The target is the bacterial phosphohistidine phosphatase SixA.

Target sequence: MKKLHLIRHAKSSWADSAIADIDRPLNQRGLAACKIMAPQIVKAGCRFEAVFCSPALRAQSTIEQINQALSPQNITWQVDPDLYTFEAQALLRWCHRLNDDLSEVVIVGHNNALTDLINQLGDQPIENLPTCGYAQLAFSGSTWQSLKANSGELVSFLKPKMFN

Starting nanobody, numbered sequentially along its chain: QVQLVESGGGLVQPGGSLRLSCAASRSIYIYYYTGWYRQAPGKERESVASHFFRGYTYYADSVKGRFTISRDNAKNTVYLQMNSLKPEDTAVYYCTTYDDTEAELSWGQGTQVTVSS

Predicted starting complex, target first:
Amino acid sequence: MKKLHLIRHAKSSWADSAIADIDRPLNQRGLAACKIMAPQIVKAGCRFEAVFCSPALRAQSTIEQINQALSPQNITWQVDPDLYTFEAQALLRWCHRLNDDLSEVVIVGHNNALTDLINQLGDQPIENLPTCGYAQLAFSGSTWQSLKANSGELVSFLKPKMFN
Amino acid sequence: QVQLVESGGGLVQPGGSLRLSCAASRSIYIYYYTGWYRQAPGKERESVASHFFRGYTYYADSVKGRFTISRDNAKNTVYLQMNSLKPEDTAVYYCTTYDDTEAELSWGQGTQVTVSS
């Protein structure tokens, strides 16, 4: 059995036009959403055992804020340049390269790659994974290479709005 | 609210070295994100190097292998070591950091680097 835990980075700012996209920071709403979502993601069964994060500032800041909200759990993560992608097919190919010794993986990434991947792999469509949203997909296969269209169950789908 | 002060700029010959410093008024800025940007006359400001929480670093292709970002926690200072300087490195260098209390990037005033024979 394999599980994907998918987190879209929290809401970011476009206020500073001098900043490259990769360096766009979270805004205040994004910071607040991380604090709201962190305990709910744990309640949904995410243990944060193998965490991979896009290098974008907004993605790294999201997992950083989640980690701070879950103190003293002390989450660690790897930054992977290949997770700075907006395309589901690239994200799926990344998943296919995962070590099969990993049974559960957390990805902190971007739309529309995440939304499209959930809809491609899962058994229940979603309209959109919002910023700081969480989805859990479960697969009965024993390898990451076996992930394909309609091979997963959408076990959980959480949005910040649910927990105002 | 956060103050960033760059220093260490100056005039240097091609092939020379400089070390830029960015002192922050609050130590927590060093933990999250510090970036170095530069702006040459008539050009847009561009990313040069970044230091993310727990040590991830990013370098623009034009400076890889020549520039190194680092930090000194005791001095609350982030550095940019610039080696093998070229005329095209001539610019005003700005440091920036992410302030999660205000959820915005803060900028320093900049320090001039001039690479000229």

The structures and outcomes here are computed rather than measured, with each verdict on binding drawn from how a predicted interface is rated.

Round 1 applies Y33R+F52L to the starting design, the first reference, and the pair is predicted to be harmless. In the binder's CDR1, Tyr33 hydrogen-bonds to target Asp23 and lies against both Asp23 and Leu57. Arginine keeps only the Leu57 contact, with no salt bridge to the aspartate. In CDR2, Phe52 rests on target Leu57 and Gln60, whereas leucine just grazes Pro55 and Gln60, and the binder's Phe53 also leaves target Trp77. The contacts do not explain why these losses cost so little. With no gain, the reference stays.

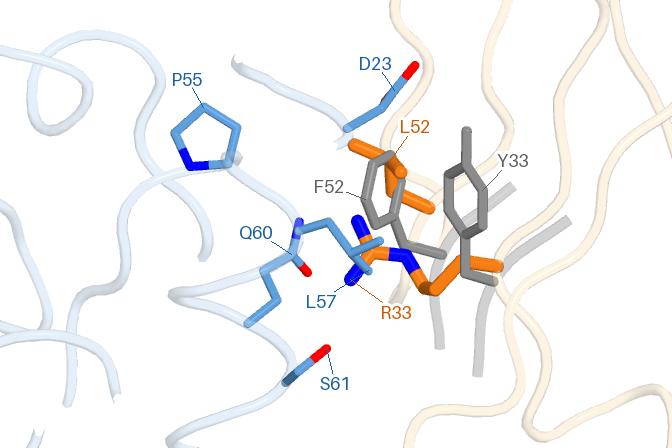
Y33R+F52L near target Asp23, Pro55, Leu57 and Gln60, with old side chains in gray, new ones in orange and target residues in blue. Here and below, any dashes link polar atoms that lie close in one sampled model; the text goes by what most predictions agree on, which may be fewer bonds.

Round 2 tries T101S in CDR3, which is predicted to be harmful and is dropped. The binder's Thr101 hydrogen-bonds through its backbone to target Gln28, and with serine the complex cannot be placed reliably. Serine has the same backbone atoms and lacks only a methyl group, so the contact alone does not account for the result.

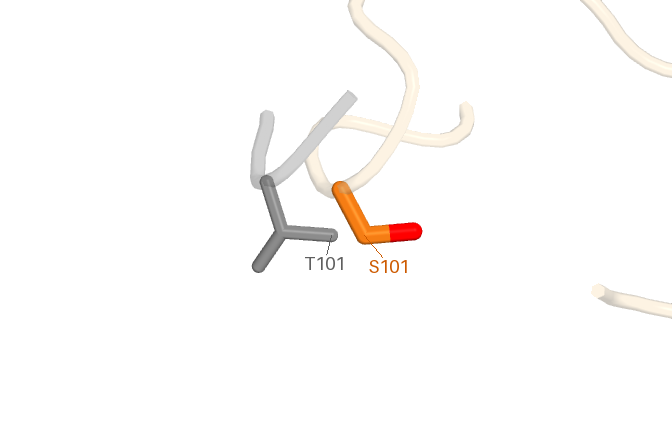
T101S, with no target residue near enough to be drawn.

Y56S, in round 3, is also predicted to be harmful. Tyr56 of the binder's CDR2 lays its ring against Pro55 and Val79, nonpolar residues in target loops. The serine variant has no dependable binding pose, plausibly because a small polar side chain cannot cover that patch. Tyrosine stays.

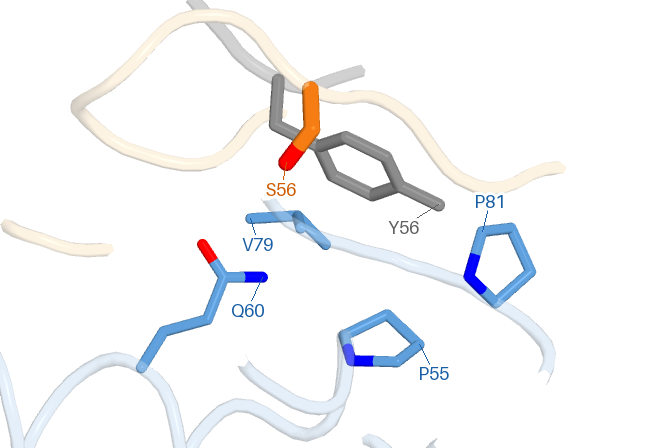
Y56S beside target Pro55, Gln60, Val79 and Pro81.

Round 4 brings D100N in CDR3, and it is predicted to be helpful. The binder's Asp100 hydrogen-bonds to target Gln65, while asparagine makes only light contact with Leu31, Ser61, Glu64 and Gln65. Since the design improves despite losing that bond, a likely cause is the removal of a negative charge near target Glu64. The Asn100 design becomes the reference.

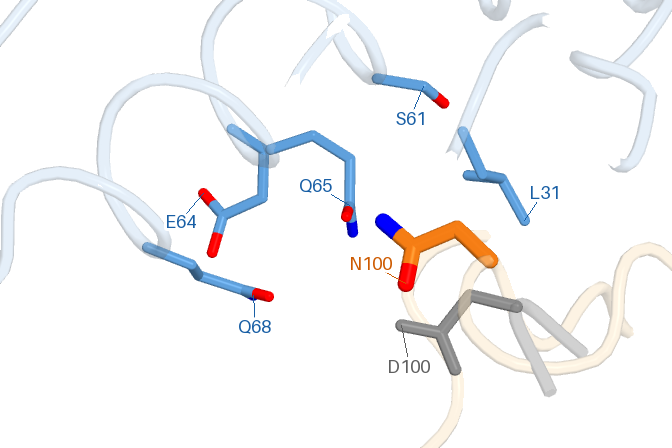
D100N among target Leu31, Ser61, Glu64 and Gln65.

In round 5, N100G is predicted to be harmless. Glycine trades asparagine's light contacts for a backbone hydrogen bond to target Gln65. Elsewhere, the binder's Phe53 gains contact with target Gln60, and its Tyr98 loses a hydrogen bond to the backbone of target Leu26. Doing as well without a side chain fits the idea that the previous gain came from shedding the charge. The reference keeps Asn100.

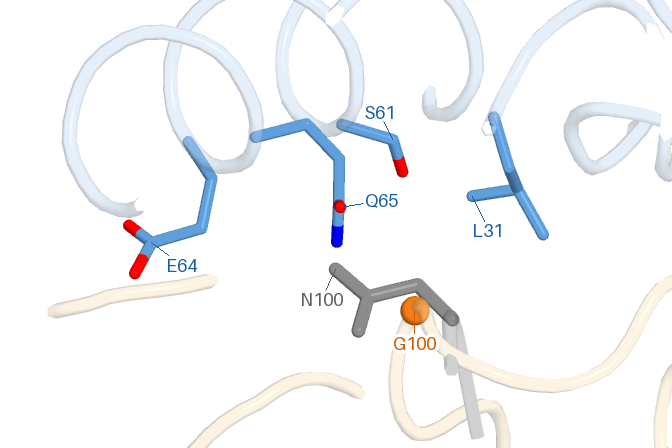
N100G with target Leu31, Ser61, Glu64 and Gln65.

A103Q, the mutation of round 6, is predicted to be very harmful and is discarded. Ala103 in the binder's CDR3 sits against target Asn27 and Gln28, and glutamine leaves the model without a trustworthy complex. The likely reading is that the loop lies too close to the target here to fit a long side chain.

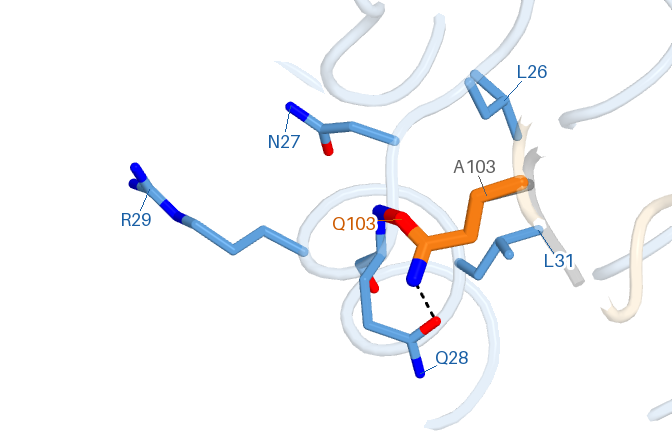
A103Q next to target Leu26, Asn27, Gln28 and Leu31.

Round 7 combines Y33R+R54G+L105I, a set predicted to be very harmful. In the reference, the binder's Tyr33 engages target Asp23 and Leu57, Arg54 in CDR2 forms a salt bridge with Glu64 and leans on Trp77, and Leu105 in CDR3 touches Ile19. The variant has no reliable pose. Y33R was tolerated in round 1, so suspicion falls more on glycine, which removes the charge pair and loosens the backbone, or on the differently branched isoleucine. The round cannot separate them, and none is kept.

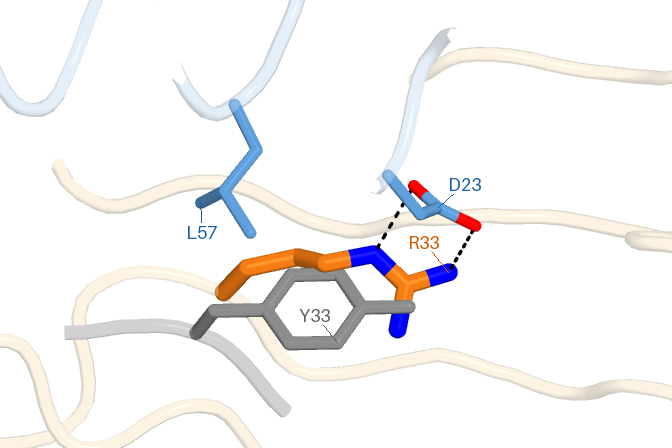
The Y33R mutation near target Asp23 and Leu57.

Round 8 returns to Y56S, now on the Asn100 reference, where it is predicted to be very harmful. The binder's ring is again taken off target Pro55 and Val79, and again no convincing complex emerges. The improvement in CDR3 evidently does not make up for this loss in CDR2.

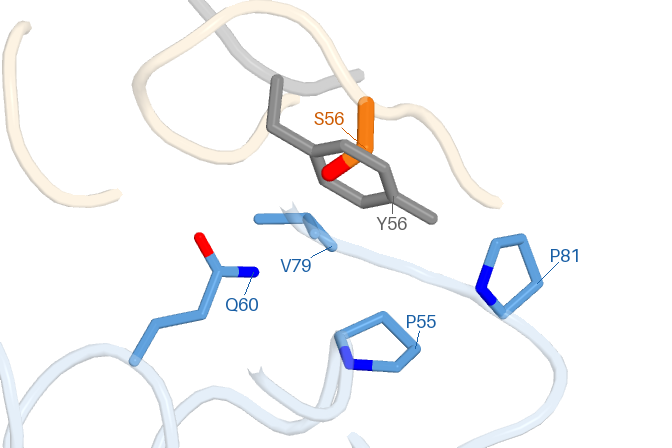
Y56S in the Asn100 design, with target Pro55, Gln60, Val79 and Pro81.

Y56M follows in round 9 and is likewise predicted to be very harmful. Methionine is large and nonpolar, yet the binder's placement becomes uncertain when it replaces tyrosine against target Pro55 and Val79. This suggests that hydrophobicity is not enough, and that the patch favors a flat, rigid ring of the kind that often stacks on proline. The reference is unchanged.

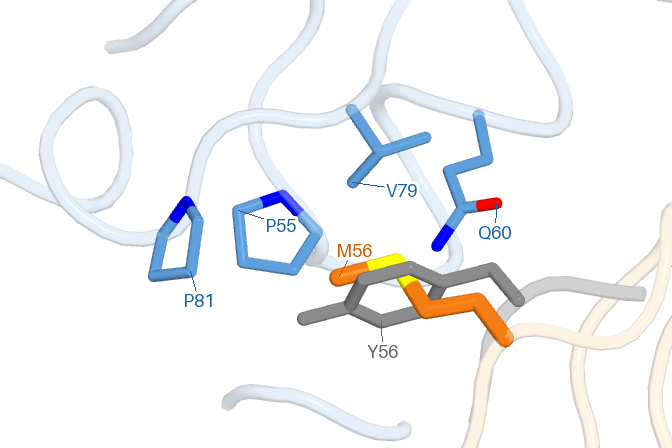
Y56M facing target Pro55, Gln60, Val79 and Pro81.

For round 10 the mutation is Y98R in CDR3, predicted to be harmful and not adopted. The binder's Tyr98 spans target Pro25 and Leu57 and hydrogen-bonds to the backbone of Leu26. Arginine retains only the Pro25 contact. Tyrosine probably suits this site because its ring covers nonpolar surface while holding a hydroxyl in position for the backbone, which a flexible, charged chain does not reproduce.

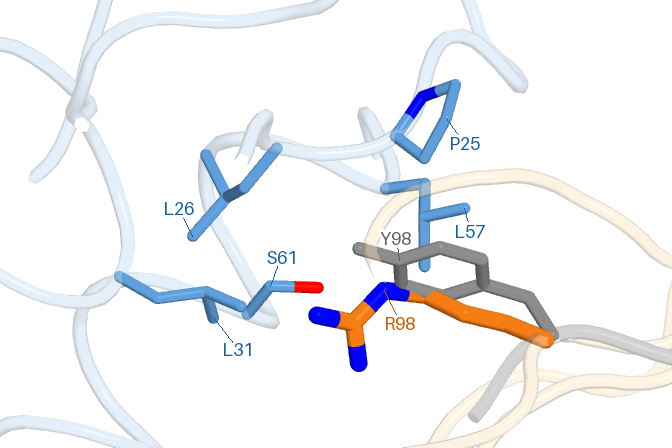
Y98R near target Pro25, Leu26 and Leu57.

Round 11 tests Y56D, which is predicted to be very harmful. The binder's ring on target Pro55 and Val79 gives way to a short, charged side chain ill suited to nonpolar surface, and no credible pose remains. Serine, methionine and aspartate differ widely in chemistry, so the missing aromatic ring is the simplest shared explanation. Tyr56 is retained.

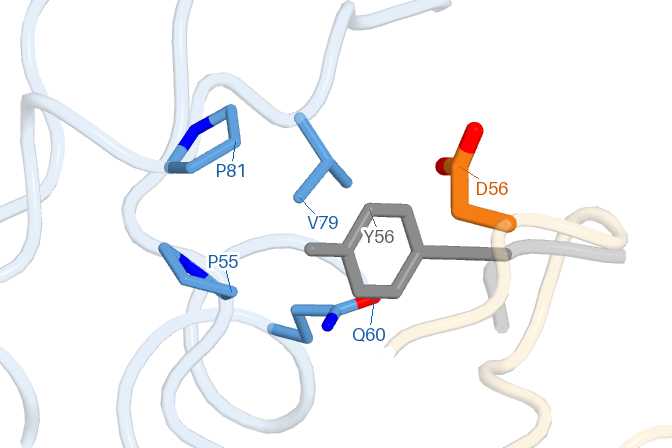
Y56D alongside target Pro55, Gln60, Val79 and Pro81.

T101S comes back in round 12, and on this reference it is predicted to be harmless. Here the binder's Thr101 only brushes target Gln28 and Leu31, and serine makes no persistent contact. The contrast with round 2 may mean that the loop depends less on this position once Asn100 is present. Nothing is gained, so threonine stays.

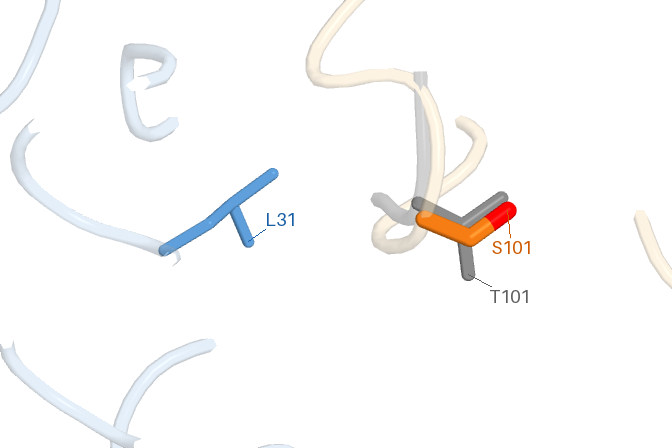
T101S in the Asn100 design, near target Leu31.

In round 13, Y33R+Y56D+Y98I is predicted to be very harmful and is rejected. It replaces the binder tyrosines that meet target Asp23 and Leu57 (Tyr33), Pro55 and Val79 (Tyr56), and Pro25, Leu26 and Leu57 (Tyr98). The complex is no longer modelled with confidence. Y56D had that effect by itself, so the round says little about the other mutations.

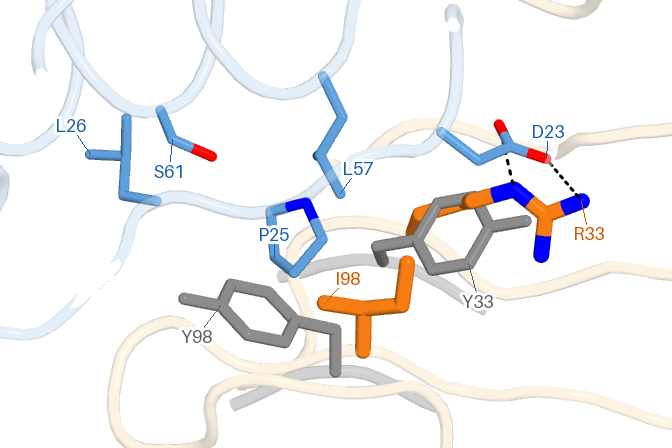
Y33R and Y98I with target Asp23, Pro25, Leu26 and Leu57.

Round 14 makes Y29S+Y33A in CDR1, and the pair is predicted to be very helpful. Position 29 of the binder has no lasting target contact as either tyrosine or serine. At position 33, alanine gives up the hydrogen bond and packing with target Asp23 and only skims Leu57. The neighbors shift: the binder's Tyr31 now meets target Gln68 and its Phe53 settles on Leu57 and Gln60, while its Tyr32 leaves Glu64. Removing a bulky ring may let the loops sit better against this helical face, although neither mutation is tested alone. Both enter the new reference.

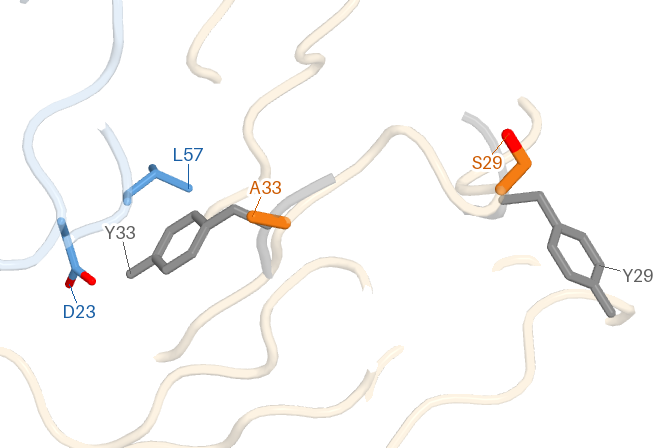
Y29S+Y33A, with target Asp23 and Leu57.

S50N+A103V, in round 15, is predicted to be very harmful, and the reference stands. The binder's Ser50 in CDR2 hydrogen-bonds to target Asp23, which asparagine scarcely reaches. Ala103 fits against target Asn27, Gln28 and Leu31, and valine loses Asn27. The binder's Tyr98 also loses its bond to the target Leu26 backbone, and its Leu105 and Trp107 no longer pack against target Asp16. These wider losses suggest that extra bulk at 103 displaces CDR3, in line with round 6, but the broken bond to Asp23 could matter as much.

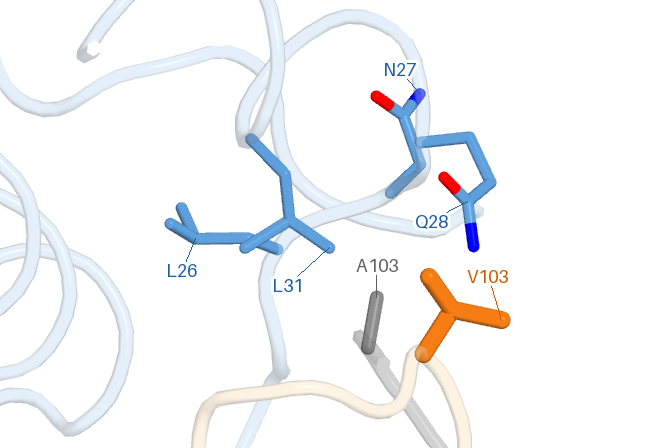
The A103V mutation beside target Leu26, Asn27, Gln28 and Leu31.

Round 16 introduces T34M+Y58I+E102T, together predicted to be helpful. Binder position 34 in CDR1 has no steady contact before or after. In CDR2, Ile58 rests on target Ile22 as the tyrosine did, and in CDR3, Thr102 preserves the glutamate's backbone hydrogen bond to target Gln28. The binder's Phe52 gains contact with target Asp23 and loses Gln60. Such similar contacts leave the gain unexplained, though removing another negative charge near a site bearing Asp16, Asp23 and Glu64 could contribute. All three mutations are carried into the reference.

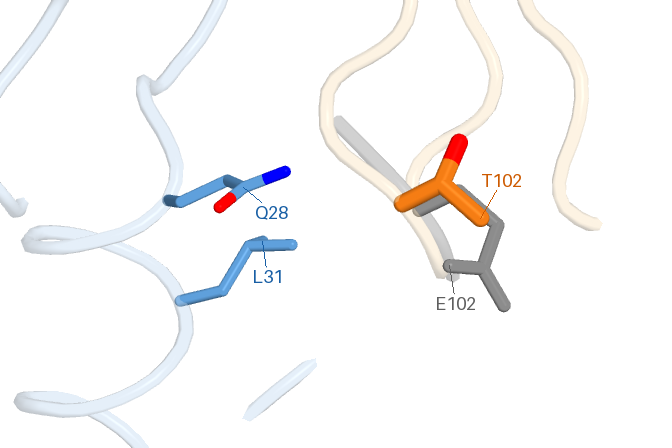
The E102T mutation near target Gln28 and Leu31.

N100T, in round 17, is predicted to be harmful. In this reference the binder's Asn100 is well seated, hydrogen-bonding to the side chain and backbone of target Ser61, packing against Ser61 and Gln65, and bonding through its own backbone to Gln65. Threonine keeps only that last interaction, and a new contact between binder Tyr31 and target Glu64 does not compensate. Glycine was tolerated when asparagine was loosely engaged, so the amide may have become valuable as the interface shifted, or threonine's branch may fit poorly. Asn100 is kept.

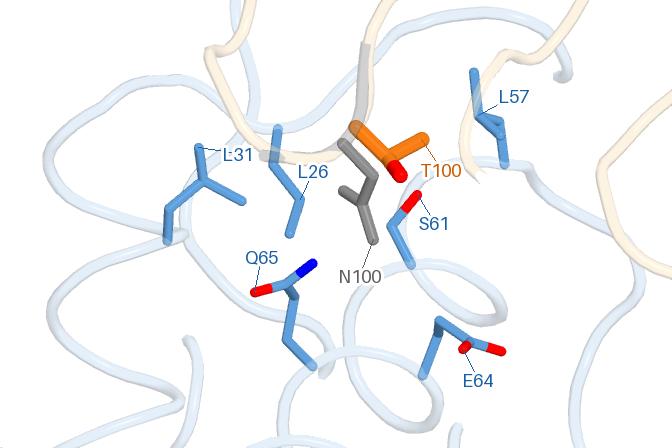
N100T among target Leu31, Ser61, Glu64 and Gln65.

The best design overall is the one from round 16, carrying Y29S+Y33A+T34M+Y58I+D100N+E102T. It is predicted to bind far better than the starting nanobody, and its interface is modelled with confidence.

Final sequence: QVQLVESGGGLVQPGGSLRLSCAASRSISIYYAMGWYRQAPGKERESVASHFFRGYTIYADSVKGRFTISRDNAKNTVYLQMNSLKPEDTAVYYCTTYDNTTAELSWGQGTQVTVSS

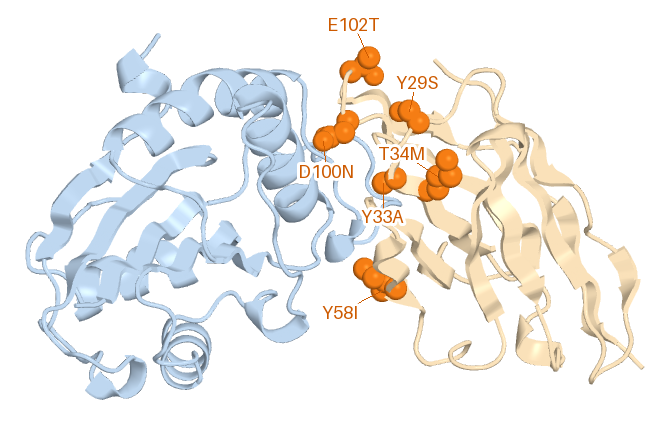
The whole final complex, with the target in pale blue, the binder in pale orange and side chains that differ from the start as orange spheres.

The predictions favor a binder that covers SixA's nonpolar patches with aromatic rings. The clearest case is Tyr56 on target Pro55 and Val79, followed by Tyr98 on Pro25 and Leu57. They also favor a neutral residue at binder position 100, preferably asparagine facing target Ser61 and Gln65, and a small alanine at 103 against Asn27, Gln28 and Leu31. Ala33 with Ser29, and Met34 with Ile58 and Thr102, are supported only as groups.

Other contacts in the final model are sensible to preserve, though none is tested alone. The binder's Tyr37, Ser47 and Ser50 hydrogen-bond to target Asp23, its Arg54 pairs with Glu64, its Phe52 and Phe53 cover Leu57, and its Leu105 and Trp107 lie on Asp16 and Ile19. The predictions argue against nonaromatic residues at 56, arginine at 98, aspartate or threonine at 100, and added bulk at 103.